Designing a nanobody against a BrnT family toxin

A tryptophan, its broad ring projecting from a beta strand, is the most distinctive residue of this site on the BrnT family toxin from Desulfomonile tiedjei.

Target sequence: MRYVLQDAVFTWDANKAETNLREHSVSFEEACEVFFDPLYEMIEDDSVEGEQRWDFIGYSKANRALFVVGAEQEDDAWRIISARELEKKERLRYEEKDDT

Starting nanobody: QVQLQESGGGLVQAGGSLRLSCAASEHIFSTYDIGWFRQAPGKEREFVAAIKRPGGRKYYADSVKGRFTISRDNAKRTQYLQMSSLKPEDTAVYYCAAISVVVRTFEPANFLYWGQGTQVTVSS

Computed backbone of the complex, before any changes:
């Protein structure tokens, strides 16, 4: 699956996107919006050997605070691996850090 | 609060060298891609160079390729633009700016944070 949002290209496995929507109520299309939140955070994810993953935290246009796992691909595209809404404790911690 | 700050501009003779610095806040430096633009009087801002995260791939405008070198110093949260073989047409205000890591094009409208700029003047 290839998805373009503004000037960014995202890819994902269509079956994983379907499972993620069913299990987490987050579409990968919505997850892509996090990358355009001016205050998004990006954290190294070392959970899988042999592939550098990154955790992104930010808001979608629907004002949901999301946790999105992605990996950079060739041609500066980004693969969406999973996405979920932040848990309440995570959201409070993230919102506290972003208050300036 | 200042998120990006350029320094190192000045007057230099053609053929000379100059190094610009872009100091960034911790959030900008750790999260965004940082690039350089320049604007000559009466012209639109044009892309000069950028480092894309992760991976560290470097991109240069054709007009500066081979003459300019971009680099990062993570300890100082600073990105540098080393300019060599300077020409009068390199005269401009140079800006550093920050963009989301997912954006593939370096159009000025896509950049979220901008420095105030530093003047570079190359005399003949």
């Amino acid at each position: 699956m290839r998805y373009v949002l503004q000037d960014a290209v995202f890819t994902w496995d269509a079956n994983k996107a379907e499972t993620n929507l069913r299990e987490h109520s987050v579409s990968f299309e919505e997850a892509c919006e996090v990358f355009f939140d001016p205050l998004y955070e990006m954290i190294e994810d070392d959970s899988v050997e042999g592939e550098q993953r990154w955790d992104f935290i930010g808001y979608s246009k629907a004002n949901r605070a999301l946790f999105v796992v992605g990996a950079e691909q060739e041609d500066d595209a980004w693969r969406i691996i999973s996405a979920r809404e932040l848990e309440k404790k995570e959201r409070l911690r993230y919102e506290e850090k972003d208050d300036t | 609060q200042v998120q990006l700050q350029e320094s190192g501009g000045g007057l230099v003779q053609a053929g000379g060298s100059l190094r610009l610095s872009c100091a960034a806040s911790e959030h900008i430096f750790s999260t965004y891609d940082i690039g350089w633009f320049r604007q000559a009087p009466g012209k639109e801002r044009e892309f000069v160079a950028a480092i894309k995260r992760p991976g560290g791939r470097k991109y240069y405008a054709d007009s500066v390729k081979g003459r300019f070198t971009i680099s990062r110093d993570n300890a100082k949260r600073t990105q540098y633009l080393q300019m060599s073989s300077l020409k009068p047409e390199d005269t401009a205000v140079y800006y550093c700016a920050a963009i989301s890591v997912v954006v593939r094009t370096f159009e000025p409208a896509n950049f979220l944070y901008w420095g105030q700029g530093t003047q570079v003047t190359v005399s003949s």

Every verdict on binding here comes from evaluating the interface of a predicted structure, so structures and outcomes alike are computed, not measured. Numbering runs sequentially along each chain, without an antibody scheme. Each step mutates the nanobody's binding loops (CDRs) and is compared with the parent sequence, the best design so far.

1. What does valine 102 to leucine do in CDR3? It is computed to be unfavorable and is dropped. Leucine is a longer hydrophobic side chain, but neither version docks reliably, so contacts cannot explain the difference.

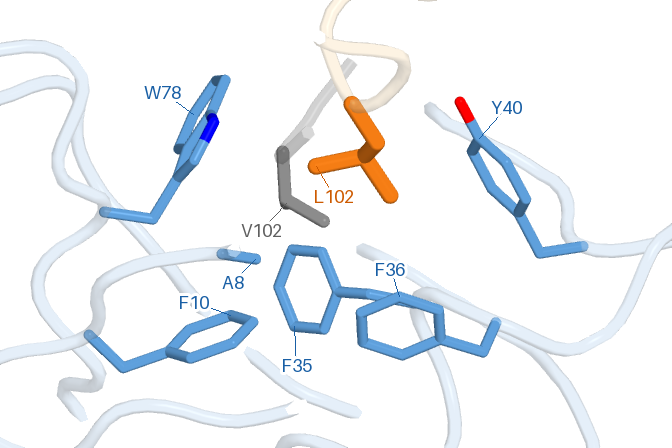
Valine 102 to leucine near target Phe10, Phe35 and Trp78, with the old side chain gray, the new one orange and target residues blue. Only one of the repeated predictions is pictured each time, with dashes for its possible hydrogen bonds; a bond that most other predictions lack is treated as absent in the text.

2. How does tyrosine 113 to isoleucine, also in CDR3, fare? The computed effect is neutral, so tyrosine stays. Ile113 finds no consistent partner on the target, and the parent sequence is placed too uncertainly to show what the ring does.

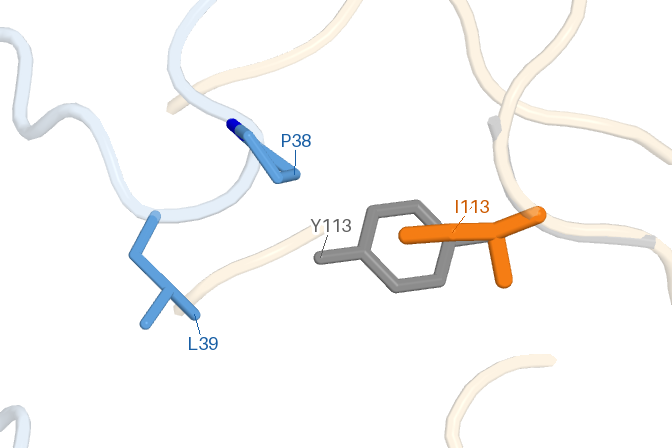
Tyrosine 113 to isoleucine near target Pro38 and Leu39.

3. What follows from glycine 55 to arginine in CDR2? This mutation is computed to be favorable and joins the parent sequence. The previously uncertain complex now has a defined arrangement, with Arg55 lying against target Glu72, hydrogen bonding to its backbone and forming a salt bridge. Pairing opposite charges plausibly gives the loop an anchor that glycine cannot supply.

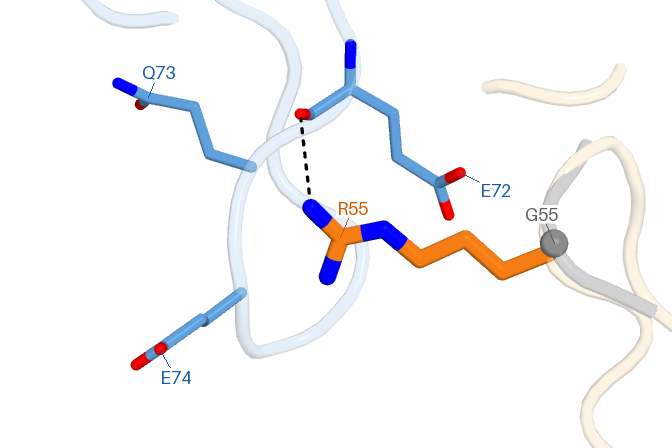
Glycine 55 to arginine near target Glu72, Gln73 and Glu74.

4. What about valine 101 to methionine in CDR3? It is computed to be strongly unfavorable, and valine remains. Val101 hydrogen bonds through its backbone to target Tyr40 and Trp78 while nestling against Met42, Phe56 and Trp78. With methionine, no reliable complex emerges, suggesting that this hydrophobic spot suits a compact, branched side chain.

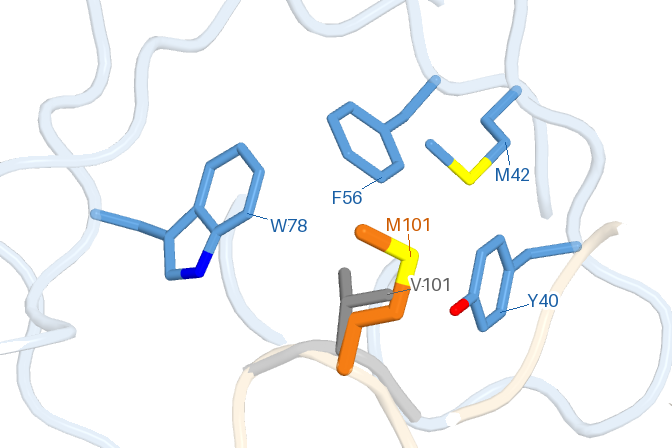
Valine 101 to methionine among target Tyr40, Met42, Phe56 and Trp78.

5. Next door, what does valine 102 to alanine do? Alanine is computed to be favorable and is carried forward. Val102 touches target Ala8, Phe10, Phe35, Phe36 and Trp78, whereas Ala102 reaches only Phe10 and Phe35. A shorter reach does not itself explain the gain, but a methyl group may let the loop settle against these rings with less crowding.

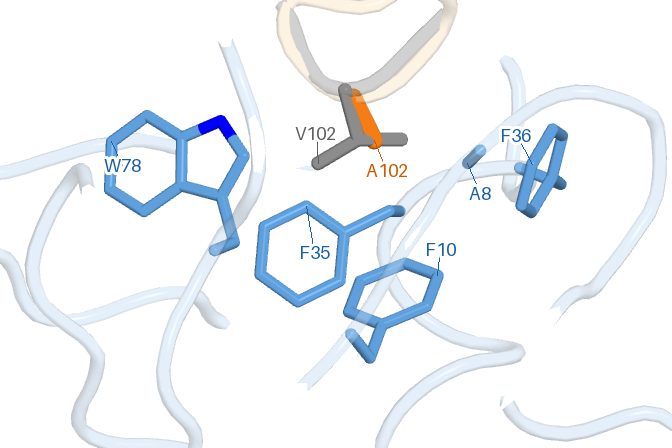
Valine 102 to alanine among target Phe10, Phe35, Phe36 and Trp78.

6. How does CDR3 take valine 101 to proline, alanine 102 to valine and threonine 105 to serine together? The set is computed to be strongly unfavorable and is discarded. Docking becomes uncertain, leaving no trustworthy counterpart to the hydrophobic contacts of Val101 and Ala102 or to Thr105's hydrogen bond with target Asp7. Proline lacks a backbone amide hydrogen and could disrupt the bonding at 101, though its effect is not isolated.

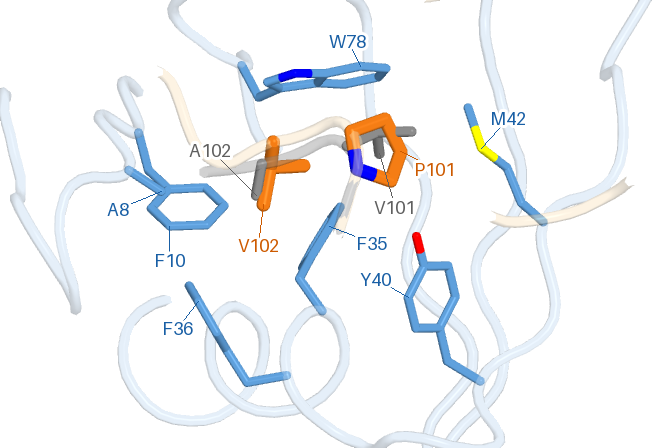
Valine 101 to proline and alanine 102 to valine near target Phe35, Tyr40 and Trp78.

7. What happens with serine 100 to glycine in CDR3? The computed result is unfavorable, so serine stays. Ser100 hydrogen bonds to the backbone of target Phe35, while glycine, lacking the hydroxyl, only grazes Tyr40. Binder Arg55 also loses its hold on target Glu72, so the serine may help position the wider interface.

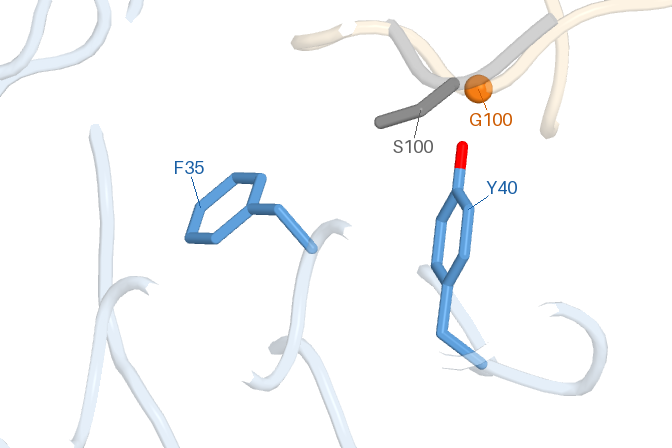
Serine 100 to glycine near target Phe35 and Tyr40.

8. And threonine 105 to serine alone? This step is computed to be neutral, leaving the parent sequence unchanged. Both CDR3 side chains carry a hydroxyl, and both residues touch and hydrogen bond to target Asp7. Threonine's extra methyl appears dispensable.

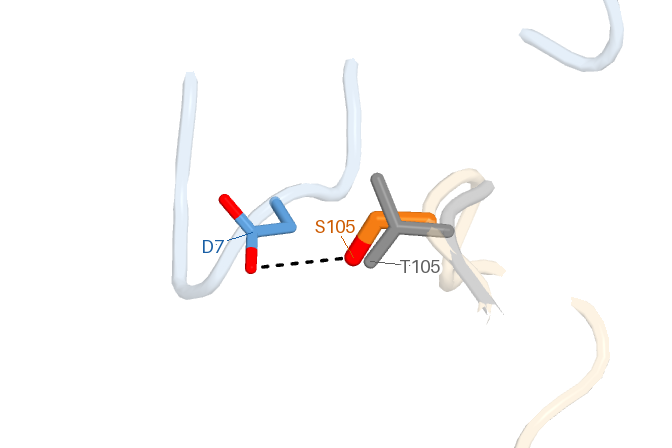
Threonine 105 to serine beside target Asp7.

9. Where does arginine 55 to aspartate lead in CDR2? The reversal of charge is computed to be unfavorable, and arginine is retained. Its salt bridge, hydrogen bonds and packing with target Glu72 give way to neighboring negative charges. Together with step 3, this suggests a preference for positive charge here.

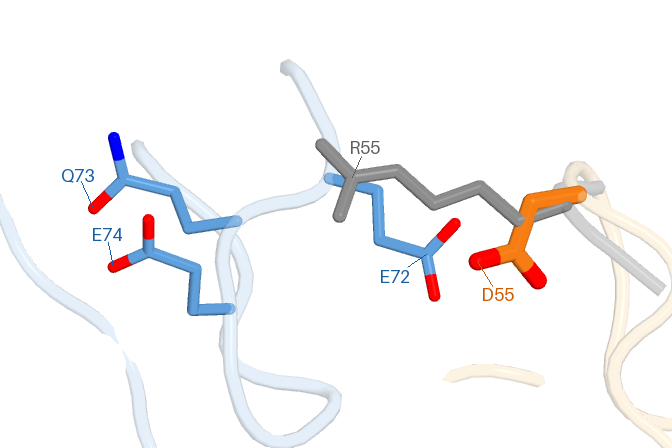
Arginine 55 to aspartate near target Glu72 and Glu74.

10. What comes of threonine 31 to serine, arginine 55 to tyrosine and arginine 104 to glutamate, one in each CDR? Computed to be strongly unfavorable, the combination is dropped. In the parent sequence, Thr31 engages target Tyr40, Arg55 pairs with Glu72, and Arg104 contacts Asp7, Val9, Asp75 and Asp76. The variant has no dependable placement. Removing positive charges and adding a negative one near so many acids could be responsible, but the mutations cannot be separated.

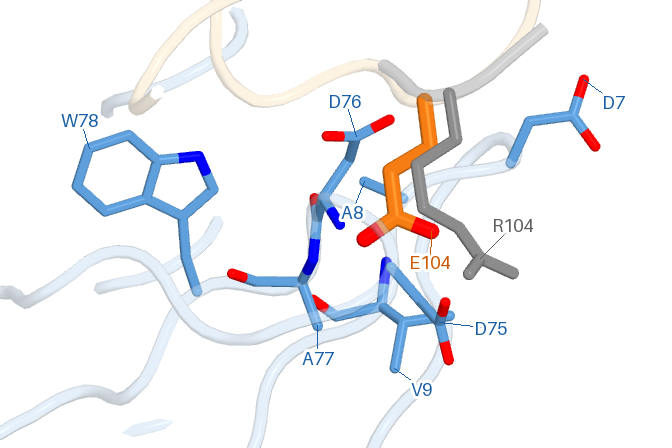
Arginine 104 to glutamate, overlaid on the parent sequence's pose, near target Asp7, Asp75 and Asp76.

11. How does threonine 31 to asparagine play out in CDR1? It is computed to be favorable and enters the parent sequence. Asn31 preserves the packing and backbone hydrogen bond with target Tyr40, adds contact with Glu41 and Met42, and bonds to Met42's backbone. Binder His27 also gains a hydrogen bond to the backbone of target Pro38. The amide probably reaches a strand that threonine is too short to engage.

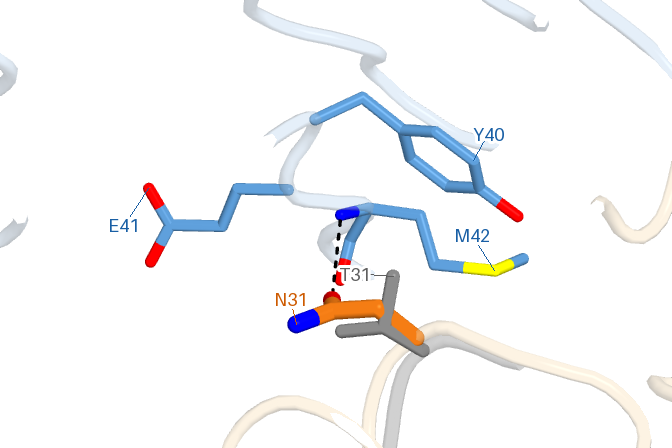
Threonine 31 to asparagine beside target Tyr40, Glu41 and Met42.

12. What is the effect of valine 103 to isoleucine in CDR3? The mutation is computed to be neutral and is not adopted at this step. Either side chain rests on target Phe36, and the added carbon finds no new partner.

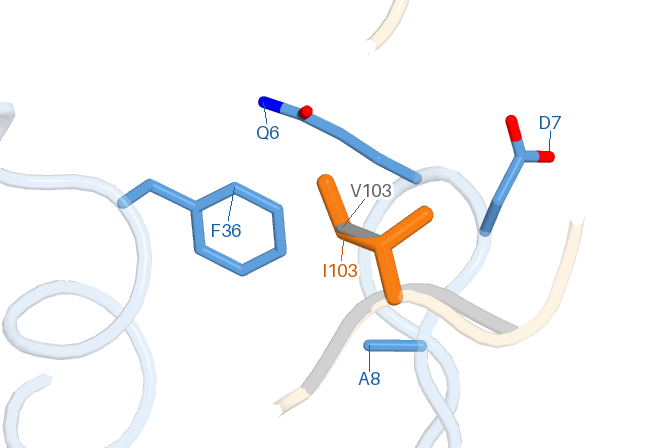
Valine 103 to isoleucine near target Asp7, Ala8 and Phe36.

13. What if arginine 57 to aspartate and tyrosine 59 to methionine in CDR2 accompany tyrosine 113 to methionine in CDR3? The outcome is computed to be unfavorable, and none is kept. Target Asp76 loses its salt bridge from Arg57 and its hydrogen bond from Tyr59. Met113 merely brushes target Pro38, whose backbone Tyr113 bonds to, and binder Leu112 loses contact there too. These polar links seem useful collectively, though their individual worth is unknown.

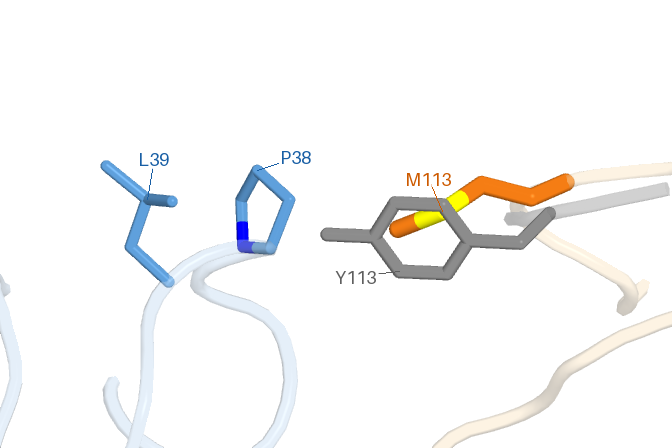
Tyrosine 113 to methionine near target Pro38 and Leu39.

14. How does CDR1 respond to asparagine 31 to proline? Proline is computed to be unfavorable, so asparagine stays. Pro31 holds on to target Tyr40 but gives up Glu41 and Met42. Binder His27 parts from target Pro38 and Leu39, and binder Tyr32 loses its bond to Asp37. New packing between binder Val101 and target Phe35 apparently cannot compensate.

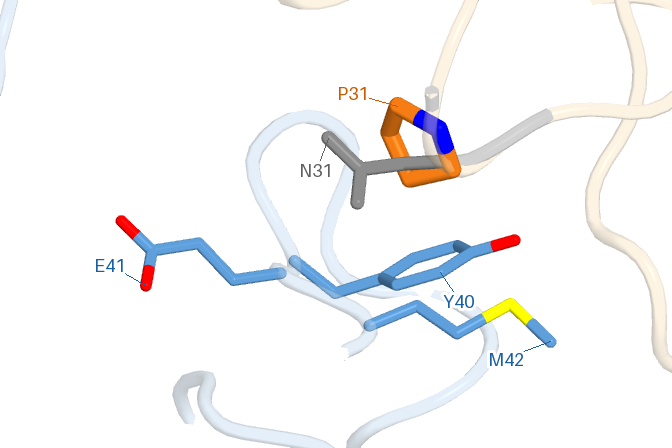
Asparagine 31 to proline beside target Tyr40, Glu41 and Met42.

15. What do histidine 27 to tyrosine and tyrosine 32 to isoleucine in CDR1 do alongside threonine 105 to lysine in CDR3? They are computed to be strongly unfavorable and are set aside. Tyr27 extends histidine's backbone bonding from target Pro38 to Leu39 and Tyr40, but Ile32 loses the bonds to Asp37 and Pro38, and Lys105 touches Asp7 without threonine's hydrogen bond. Binder Glu107 also ends up near that acid, and Val103 leaves target Phe36. The losses may outweigh the gains, with no single mutation clearly to blame.

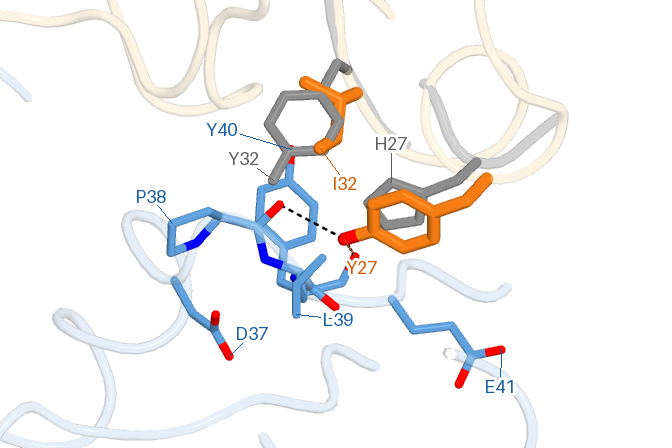
Histidine 27 to tyrosine and tyrosine 32 to isoleucine near target Asp37, Pro38, Leu39 and Tyr40.

16. How does arginine 53 to leucine in CDR2 combine with valine 103 to isoleucine and arginine 104 to serine in CDR3? The trio is computed to be favorable, and all are carried forward. Position 53 only skims the target before and after, while Ile103 still meets Phe36. Ser104 gives up arginine's bonds to target Asp7 and Asp75 but removes a positive charge near target Arg2. Binder Pro54 and Val101 gain packing on target Met42 and Tyr40 respectively, as some packing elsewhere lapses. Since isoleucine alone is neutral, the benefit probably involves one or both arginine replacements.

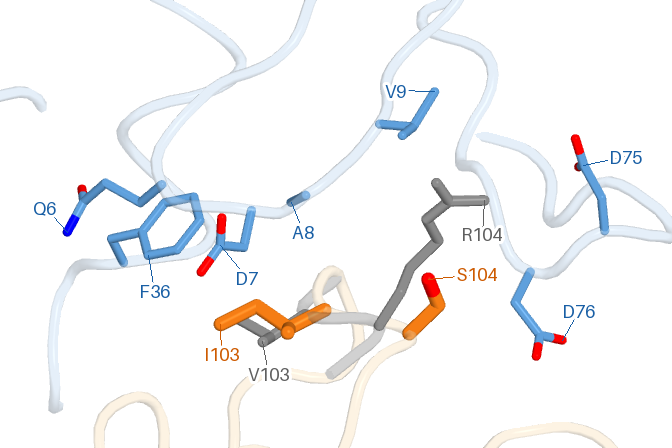
Arginine 104 to serine and valine 103 to isoleucine near target Asp7, Phe36 and Asp76.

17. In this setting, what does alanine 102 to valine do? It is computed to be unfavorable, and alanine remains. Valine again reaches beyond target Phe10 and Phe35 to Ala8, Phe36 and Trp78, yet binder Lys52 leaves target Asp76, and Pro54 leaves Met42 and Glu72. Extra bulk in CDR3 may be lifting CDR2 away.

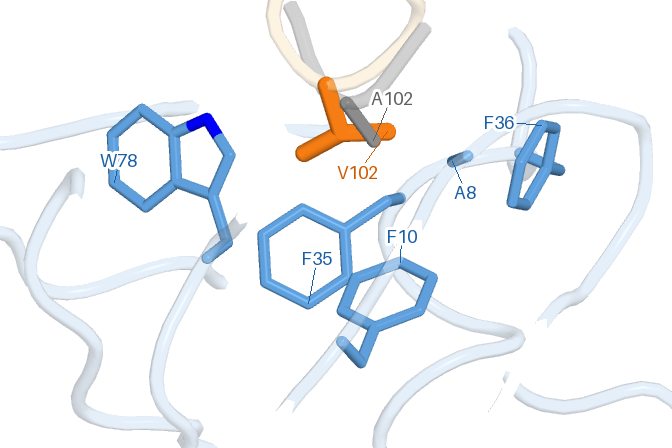
Alanine 102 to valine among target Phe10, Phe35, Phe36 and Trp78.

18. What about asparagine 110 to arginine in CDR3? The computed outcome is neutral, so asparagine stays. A hydrogen bond to target Asp7 becomes a salt bridge, with added packing on Gln6. The cost of immobilizing a long, well-hydrated side chain may cancel that attraction.

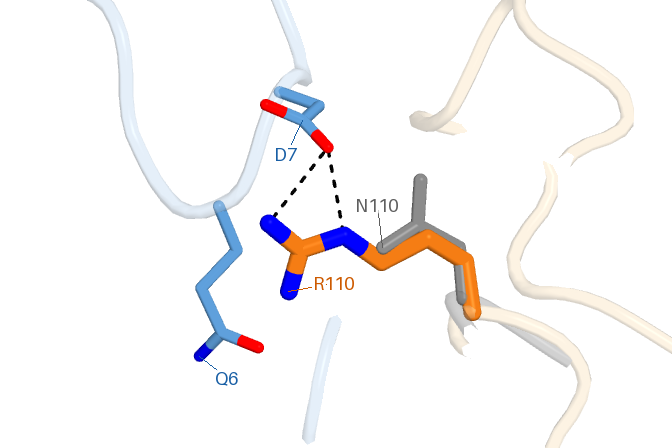
Asparagine 110 to arginine beside target Gln6 and Asp7.

19. What results from proline 54 to tryptophan in CDR2, with alanine 102 to isoleucine and serine 104 to tyrosine in CDR3? This step is computed to be strongly unfavorable and is discarded. The new tryptophan keeps target Trp54 and Glu72 but trades Met42 and Trp78 for Gln52. Ile102 spreads across the aromatic patch as valine does, and Tyr104 hydrogen bonds to target Glu72. Meanwhile binder Arg55 loses its salt bridge, and Lys52 and Tyr59 lose their contacts with target Asp76. The combined bulk plausibly displaces CDR2.

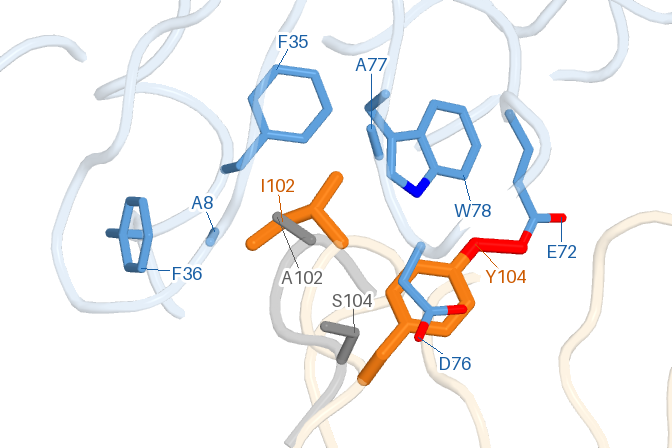
Alanine 102 to isoleucine and serine 104 to tyrosine near target Phe35, Glu72, Asp76 and Trp78.

The best design is the one from step 16, carrying Asn31, Leu53, Arg55, Ala102, Ile103 and Ser104. It is computed to be far more favorable than the start, with a confidently predicted interface.

Final nanobody: QVQLQESGGGLVQAGGSLRLSCAASEHIFSNYDIGWFRQAPGKEREFVAAIKLPRGRKYYADSVKGRFTISRDNAKRTQYLQMSSLKPEDTAVYYCAAISVAISTFEPANFLYWGQGTQVTVSS

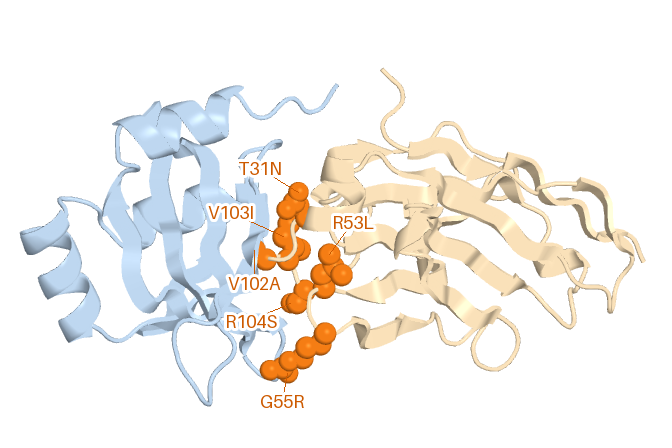
The final complex, with the target pale blue, the nanobody pale orange and side chains that differ from the start as orange spheres.

What does this target want from a binder? The predictions favor a compact hydrophobic stretch of CDR3: Val101 against target Tyr40, Met42, Phe56 and Trp78, a small alanine at 102 against Phe10 and Phe35, and valine or isoleucine at 103 on Phe36. Binder Pro54 adds packing on target Met42 and Trp78.

Around that core, they favor side chains that hydrogen bond to the target's backbone, particularly Ser100 and Asn31, supported by His27, Tyr32 and Tyr113. CDR2 complements the acidic residues, with Arg55 facing target Glu72 and, on less direct evidence, Arg57 and Tyr59 facing Asp76. The predictions discourage methionine at 101, extra bulk at 102, glycine at 100, proline at 31 and negative charge at 55. Above all, they caution against adding contacts in one loop at the expense of another loop's fit.